# Recognizing the sulfur carrier protein ThiS with a minibinder

The sulfur carrier protein ThiS from Chlorobiaceae posed a problem of mixed chemistry. Its binding site combined nonpolar side chains on and around its strands with charged groups and exposed backbone. A partner had to cover the greasy parts without stranding polar groups that would otherwise be satisfied by water.

The target sequence: MICITLNGEKREFPSGSSVADLLKLECAALQKVAVVVNENIVRADERASVMLQDNDQVEILVFAGGG

The starting binder, 94 residues long: DRFLERNERLAELLRRYGLPNAEVYRTKSGGVVFMPPEARGNPKEYFENITEEQRDIYRRALAENLGRLSPRTLSELVDLFIEGAKNADPDYIQ

Predicted complex (target, then binder):
Amino acid sequence: MICITLNGEKREFPSGSSVADLLKLECAALQKVAVVVNENIVRADERASVMLQDNDQVEILVFAGGG
Amino acid sequence: DRFLERNERLAELLRRYGLPNAEVYRTKSGGVVFMPPEARGNPKEYFENITEEQRDIYRRALAENLGRLSPRTLSELVDLFIEGAKNADPDYIQ
């Protein structure tokens, strides 16, 4: 298990979870979101390949231009 | 449901910082746009004509609403908000 900060709250995920995995577990699957991991904007085409690390700081905001 | 609070807080911060009529609008594609009601009829025109002062209002609201981010990252995020909102077809979701 890894522990991250998601929108200011602690959350646990399996080791080896991607950003795409996080969105599937925490968000409605079809929402448009902006995702920031440790100061890096993670666009939709990168999310399956960007892996979460222990203590990552993740911000998610739903908005029209997410992706 | 957990993201609704953050969206409402962002609208509140926008109103506080200088967009007193800013509201939250949901798009048909599953996104959200933050703008005054008069922009709803033509979001493209509103966001294409956004002033530096208005852009700074979005930046400040995002900085307070999100975790600690560098000015560069905040600026990039504001650009994403503005570009994404231009082609929105929003419904009111108050």

In the starting model, binder R2 and R6 formed salt bridges with target E26 and E59, while binder F3 lay against target E26, C27 and I60. The binder's second strand made backbone hydrogen bonds to target K32 and A64, and its fourth helix covered target I41 and F63. All structures were computed, and calculation alone decided whether a change helped, harmed or maintained binding. Each mutant was built from the current lead and compared with it, and every change named below was in the binder.

## 1. F81H

F81H was predicted to strengthen binding and became the current lead. Histidine, like the phenylalanine before it, rested against target F63 from helix 4. A smaller, more polar ring may have suited a partly exposed spot, although the unchanged contact did not explain the gain.

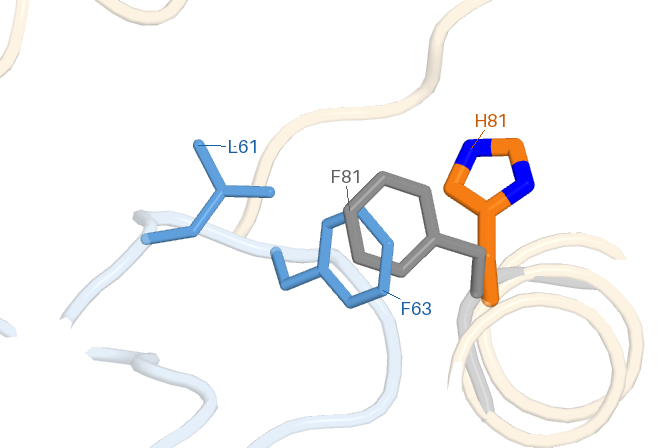
F81H beside target L61 and F63, with the old side chain in gray, the new one in orange and target residues in blue. These views use one predicted model apiece and draw its polar contacts as dashes; the text goes by what most predictions agree on, which may be fewer bonds.

## 2. G30Q/L69F/L77E

The calculation strongly disfavored G30Q/L69F/L77E, and no reliable complex emerged. In the lead, G30 had grazed target Q31, K32 and V62, L69 had met target E39, and L77 had covered target V36 and I41. Placing a carboxylate against those last two nonpolar residues was a plausible cost, but either of the enlarged side chains could have contributed.

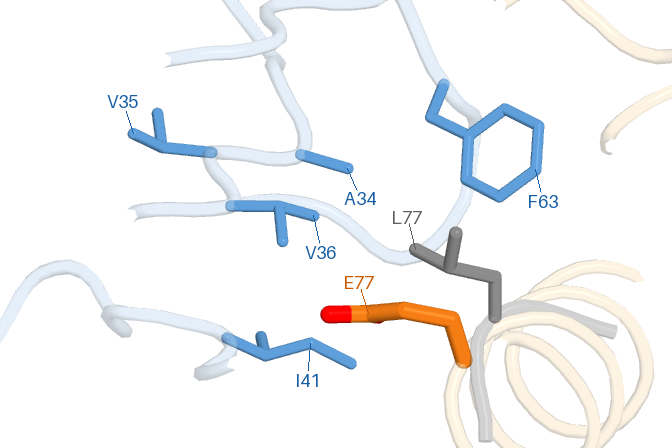
L77E near target V36, I41 and F63, with the mutant superimposed on the earlier design's pose.

## 3. R6H/S70R/L77W

R6H/S70R/L77W was predicted to weaken binding severely, and its placement on the target was uncertain. Histidine, shorter and mostly neutral, was unlikely to reproduce the salt bridge from R6 to target E59. S70 had hydrogen-bonded to target E39, and tryptophan brought much more bulk to the site of L77. The three effects could not be separated.

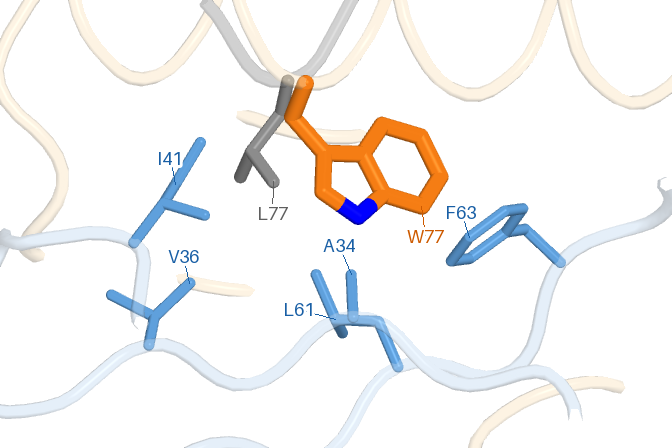
L77W with target V36, I41, L61 and F63.

## 4. G31S/L77F/A85K

G31S/L77F/A85K was also heavily disfavored, with no trustworthy binding geometry. G31 and A85 had only brushed the target, both near its A64, and their replacements needed more room. Phenylalanine kept position 77 nonpolar, but a flat, rigid ring may have fitted target V36 and I41 less well than leucine.

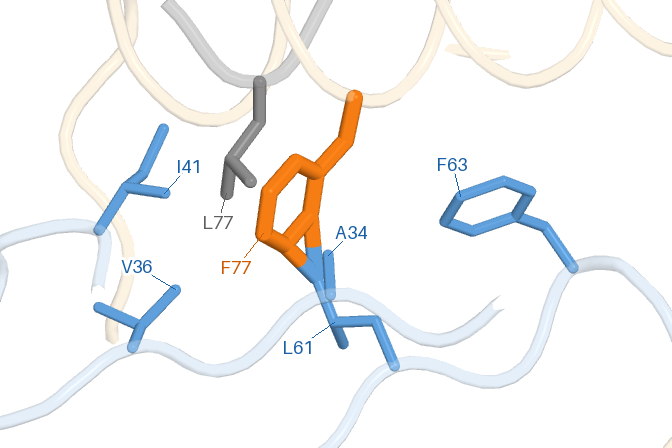
L77F with target V36, I41, L61 and F63.

## 5. A85V

A85V left predicted binding essentially unchanged and was not kept. Valine, like alanine, made only glancing contact with target A64, so its extra methyl groups apparently found little to cover.

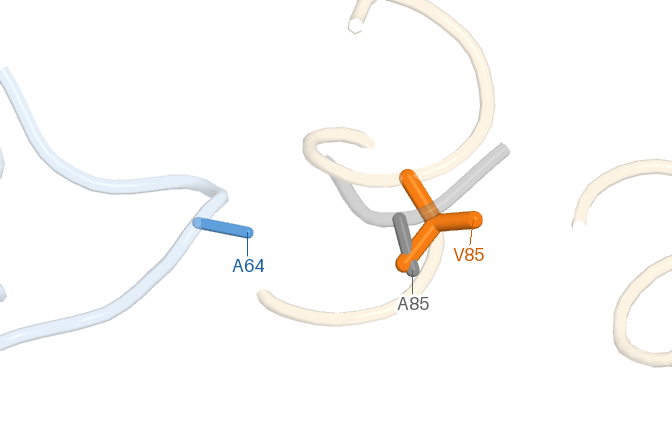
A85V next to target A64.

## 6. N7A/S29D/N65L

The calculation favored N7A/S29D/N65L, which became the current lead. In a binder loop, S29 had scarcely reached target K32, whereas D29 lay against it and formed a salt bridge. In helix 3, L65 turned a marginal contact with target L61 into nonpolar packing. A7 made no steady contact. The two new interactions may have outweighed the loss of hydrogen bonds from binder R6 to target N7 and from binder G67 to target E59, though no change was tested alone.

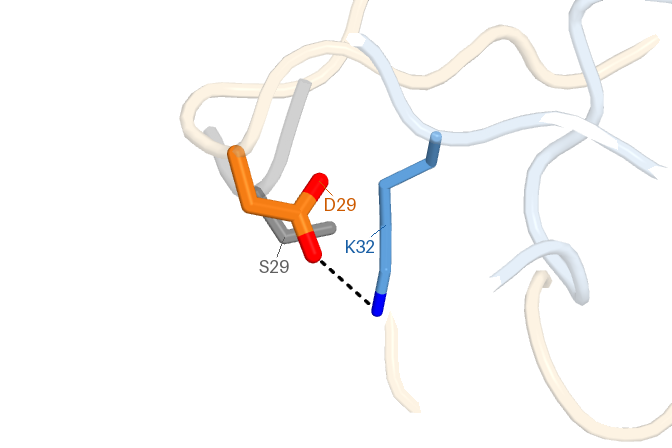
S29D beside target K32.

## 7. L77R/L80Q/H81W

Predicted binding fell sharply with L77R/L80Q/H81W, and the binder could not be placed with confidence. Both leucines had covered target I41, and H81 had met target F63. Putting charged and polar groups where the leucines had been, while enlarging the neighboring ring, probably spoiled the nonpolar face of helix 4.

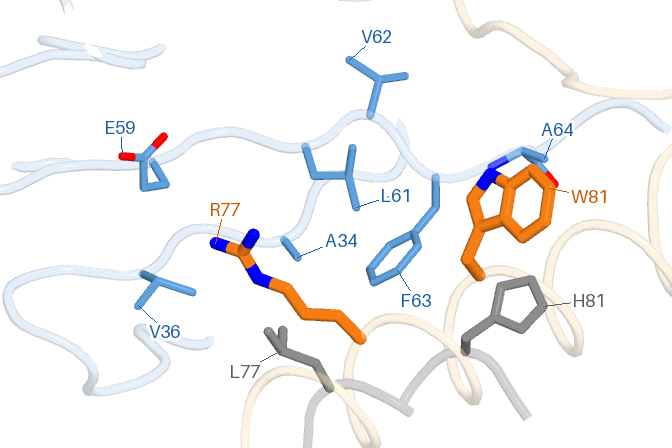
L77R and H81W with target V36, L61, F63 and A64.

## 8. R6K/F34N/L80E

R6K/F34N/L80E was predicted to weaken binding greatly. Lysine preserved the salt bridge to target E59, making the other changes likelier causes. N34 lost the contact that F34 had made with target F63, and E80 no longer covered target I41. Binder S70 and T73 also lost their hydrogen bonds to target E39. New contacts, including a salt bridge from binder E76 to target R43, apparently did not compensate.

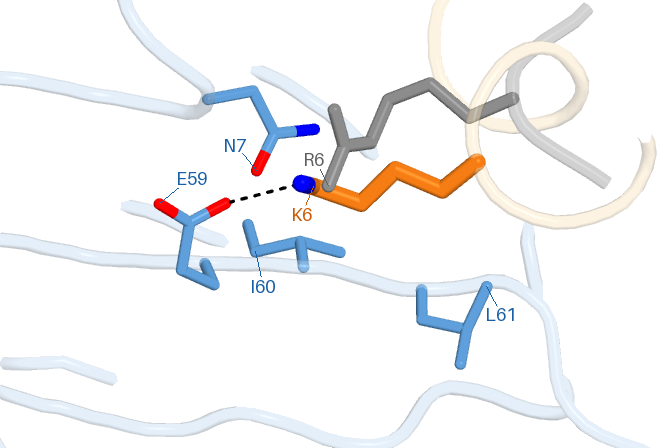
R6K with target N7, E59, I60 and L61.

## 9. Y58F/L69M

Y58F/L69M was favored by the calculation and was carried forward. The longer, flexible methionine retained the loop's contact with target E39 and also reached target V36, a plausible source of the gain. Position 58 had no steady target contact before or after, so any effect there was presumably indirect. Binder L62 lost its contact with target F63, and S70 lost one hydrogen bond to target E39.

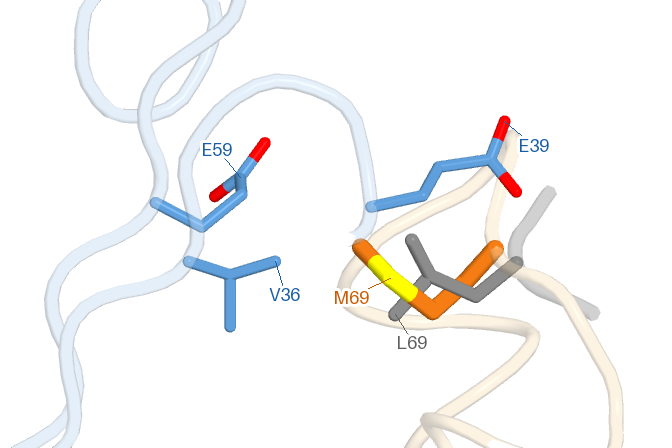
L69M with target V36, E39 and E59.

## 10. R26L/V32Y/R68G

R26L/V32Y/R68G was predicted to strengthen binding and became the current lead. Y32 kept the contact with target V62 and the backbone hydrogen bond to target A64, while L26 and G68 made no steady contact. Elsewhere, binder L62 regained target F63, binder F3 shifted from target A28 to C27, and binder L77 from target F63 to L61. The interface may have settled into a better fit, but the contacts identified no single cause.

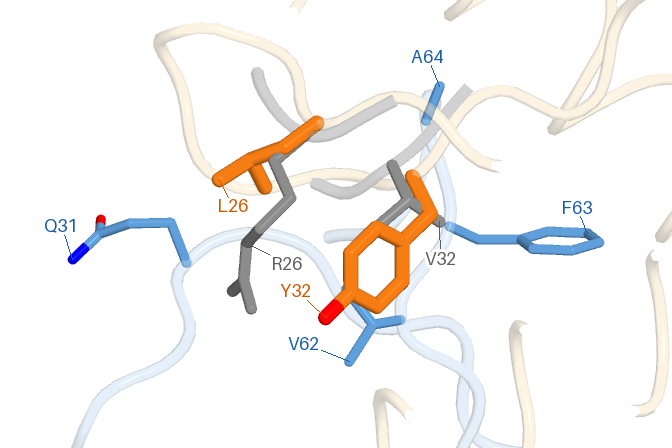
V32Y and R26L with target Q31, V62, F63 and A64.

## 11. F34K

On its own, F34K was strongly disfavored. Lysine hydrogen-bonded to the backbone of target V62 but gave up the aromatic contact with target F63. Binder L62 also left that ring, and the backbone bond from binder Y32 to target A64 disappeared. Together with the mutant containing F34N, this suggested that a polar group could not replace the nonpolar cover that strand 2 gave target F63.

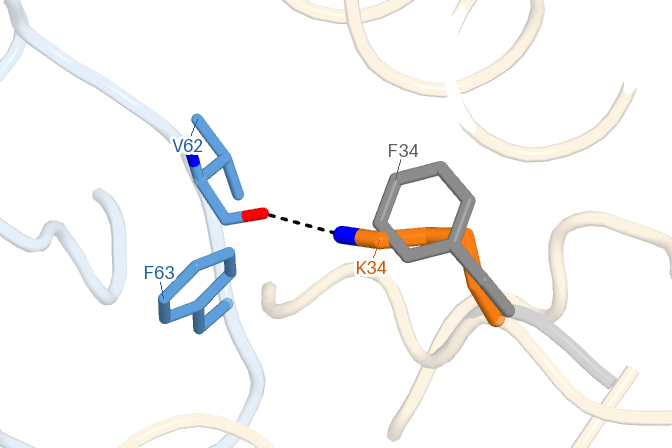
F34K beside target V62 and F63.

## 12. G30S/L77M/H81Y

A large loss of binding was predicted for G30S/L77M/H81Y. S30 kept the same faint contacts as glycine. M77 still covered target V36 and I41 but exchanged target L61 for F63, and Y81 extended from target F63 to A64. Meanwhile, binder F34 and L62 both lost target F63. The new side chains may have displaced them, so that seemingly conservative changes disturbed a shared site.

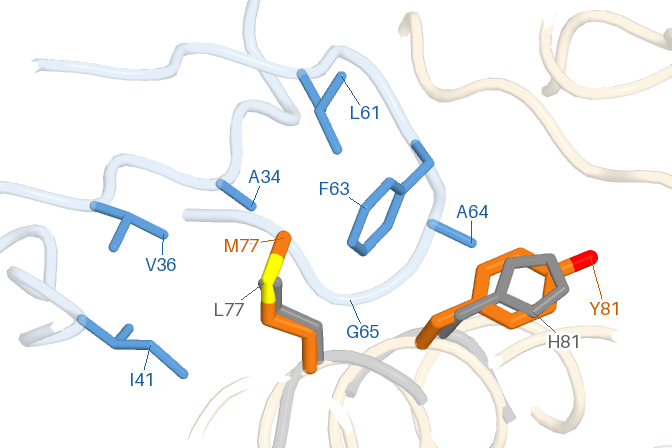
L77M and H81Y with target V36, I41, L61, F63 and A64.

## 13. R6D/M69A/L80E

The calculation weighed heavily against R6D/M69A/L80E. D6 hydrogen-bonded to target N7 but set a negative charge near target E59, where arginine had formed a salt bridge. A69 no longer reached target V36 and only grazed target E39. E80 paired with target R43 at the expense of covering target I41. Charge repulsion and lost packing probably outweighed the new polar contacts.

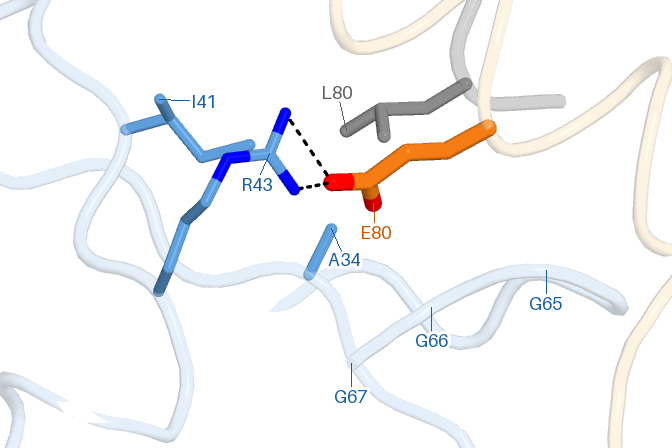
L80E with target A34, I41 and R43.

## 14. L80Y/G84A

L80Y/G84A was predicted to weaken binding markedly. Tyrosine lay against target A34 and R43 instead of I41, and A84 pressed on target A64 and G65, which glycine had only skimmed. Leaving target I41 may have been costly, or the added methyl may have hindered the helix's close approach.

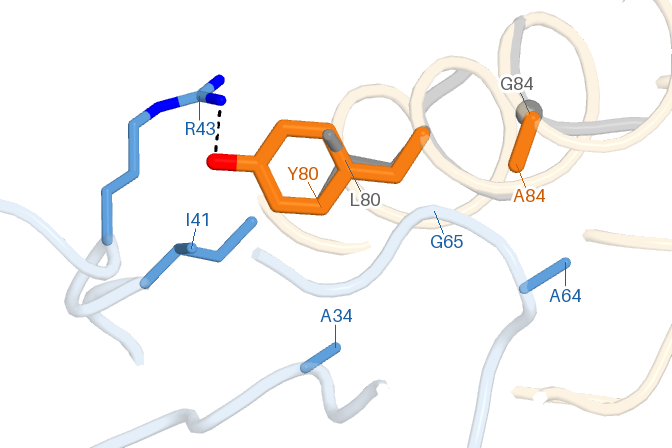
L80Y and G84A with target A34, I41, R43, A64 and G65.

## 15. E76S/L77E/L80V

E76S/L77E/L80V was strongly disfavored and yielded no dependable model of the complex. All three original residues had bordered target I41, though E76 only lightly. A charge at position 77 and a shorter side chain at 80 probably left that nonpolar patch poorly covered.

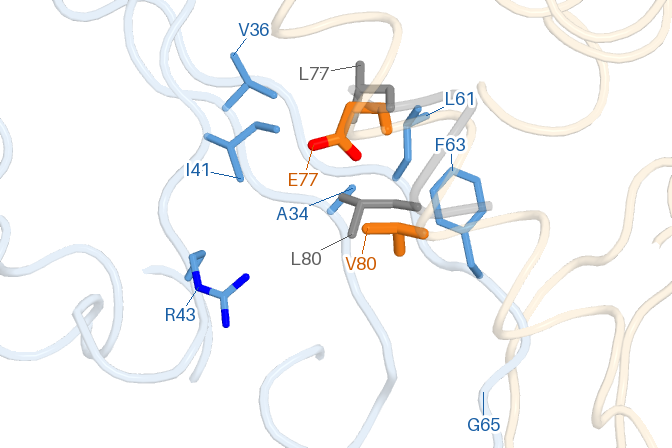
L77E and L80V with target V36, I41, L61 and F63.

## 16. Y32F/L66M

The calculation was indifferent to Y32F/L66M, so the lead was retained. F32 kept the interactions with target V62 and A64, suggesting that the tyrosine hydroxyl mattered little. M66 stayed against target E59 but left target L61, and binder R2 lost its hydrogen bond to the backbone of target E26, with no evident net cost.

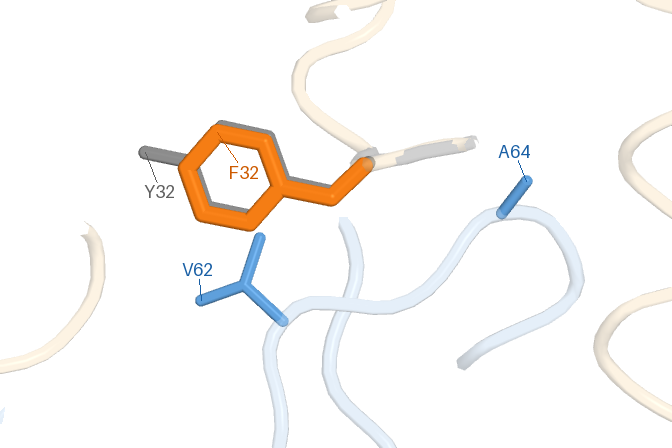
Y32F beside target V62 and A64.

## What the target asked of a binder

The best design was the tenth mutant, which carried N7A/R26L/S29D/V32Y/Y58F/N65L/R68G/L69M/F81H. It was predicted to bind far more strongly than the starting design, and its interface was modelled with confidence.

The final sequence: DRFLERAERLAELLRRYGLPNAEVYLTKDGGYVFMPPEARGNPKEYFENITEEQRDIFRRALAELLGGMSPRTLSELVDLHIEGAKNADPDYIQ

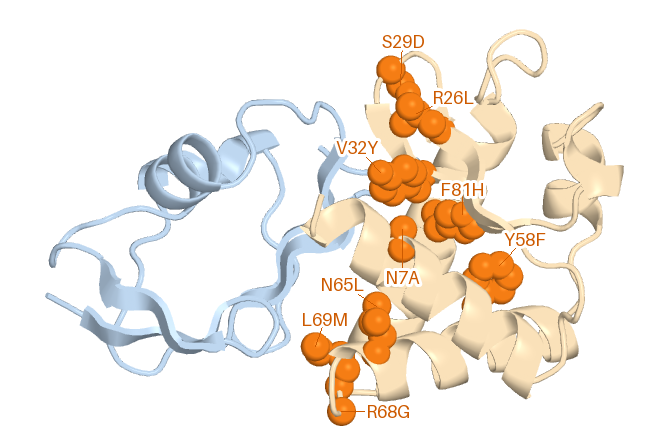
The final complex, with the target in pale blue, the binder in pale orange and the side chains that differ from the start as orange spheres.

The predictions favored close nonpolar cover of the target's strands. Binder F34, L62 and H81 gathered around target F63, with the clearest evidence supporting phenylalanine at 34 and histidine at 81. Leucines at 77 and 80 covered target I41, and binder M69 joined L77 on target V36. Binder F3 met target C27, L30, I60 and V62, and either aromatic residue tried at binder position 32 suited target V62.

Around this core, the favored designs matched charges: binder R2 with target E26, R6 with target E59, and D29 with target K32. They also kept hydrogen bonds from binder Y32 to target A64 and from binder S70 and T73 to target E39.

The calculations argued against polar residues at binder position 34, an acid facing target E59, and trading nonpolar cover for a new polar contact. Every mutant that replaced binder L77 or L80, or enlarged G30, G31 or G84, was strongly disfavored. Those changes always came with others, so the evidence supported conserving these positions without establishing the cost of each.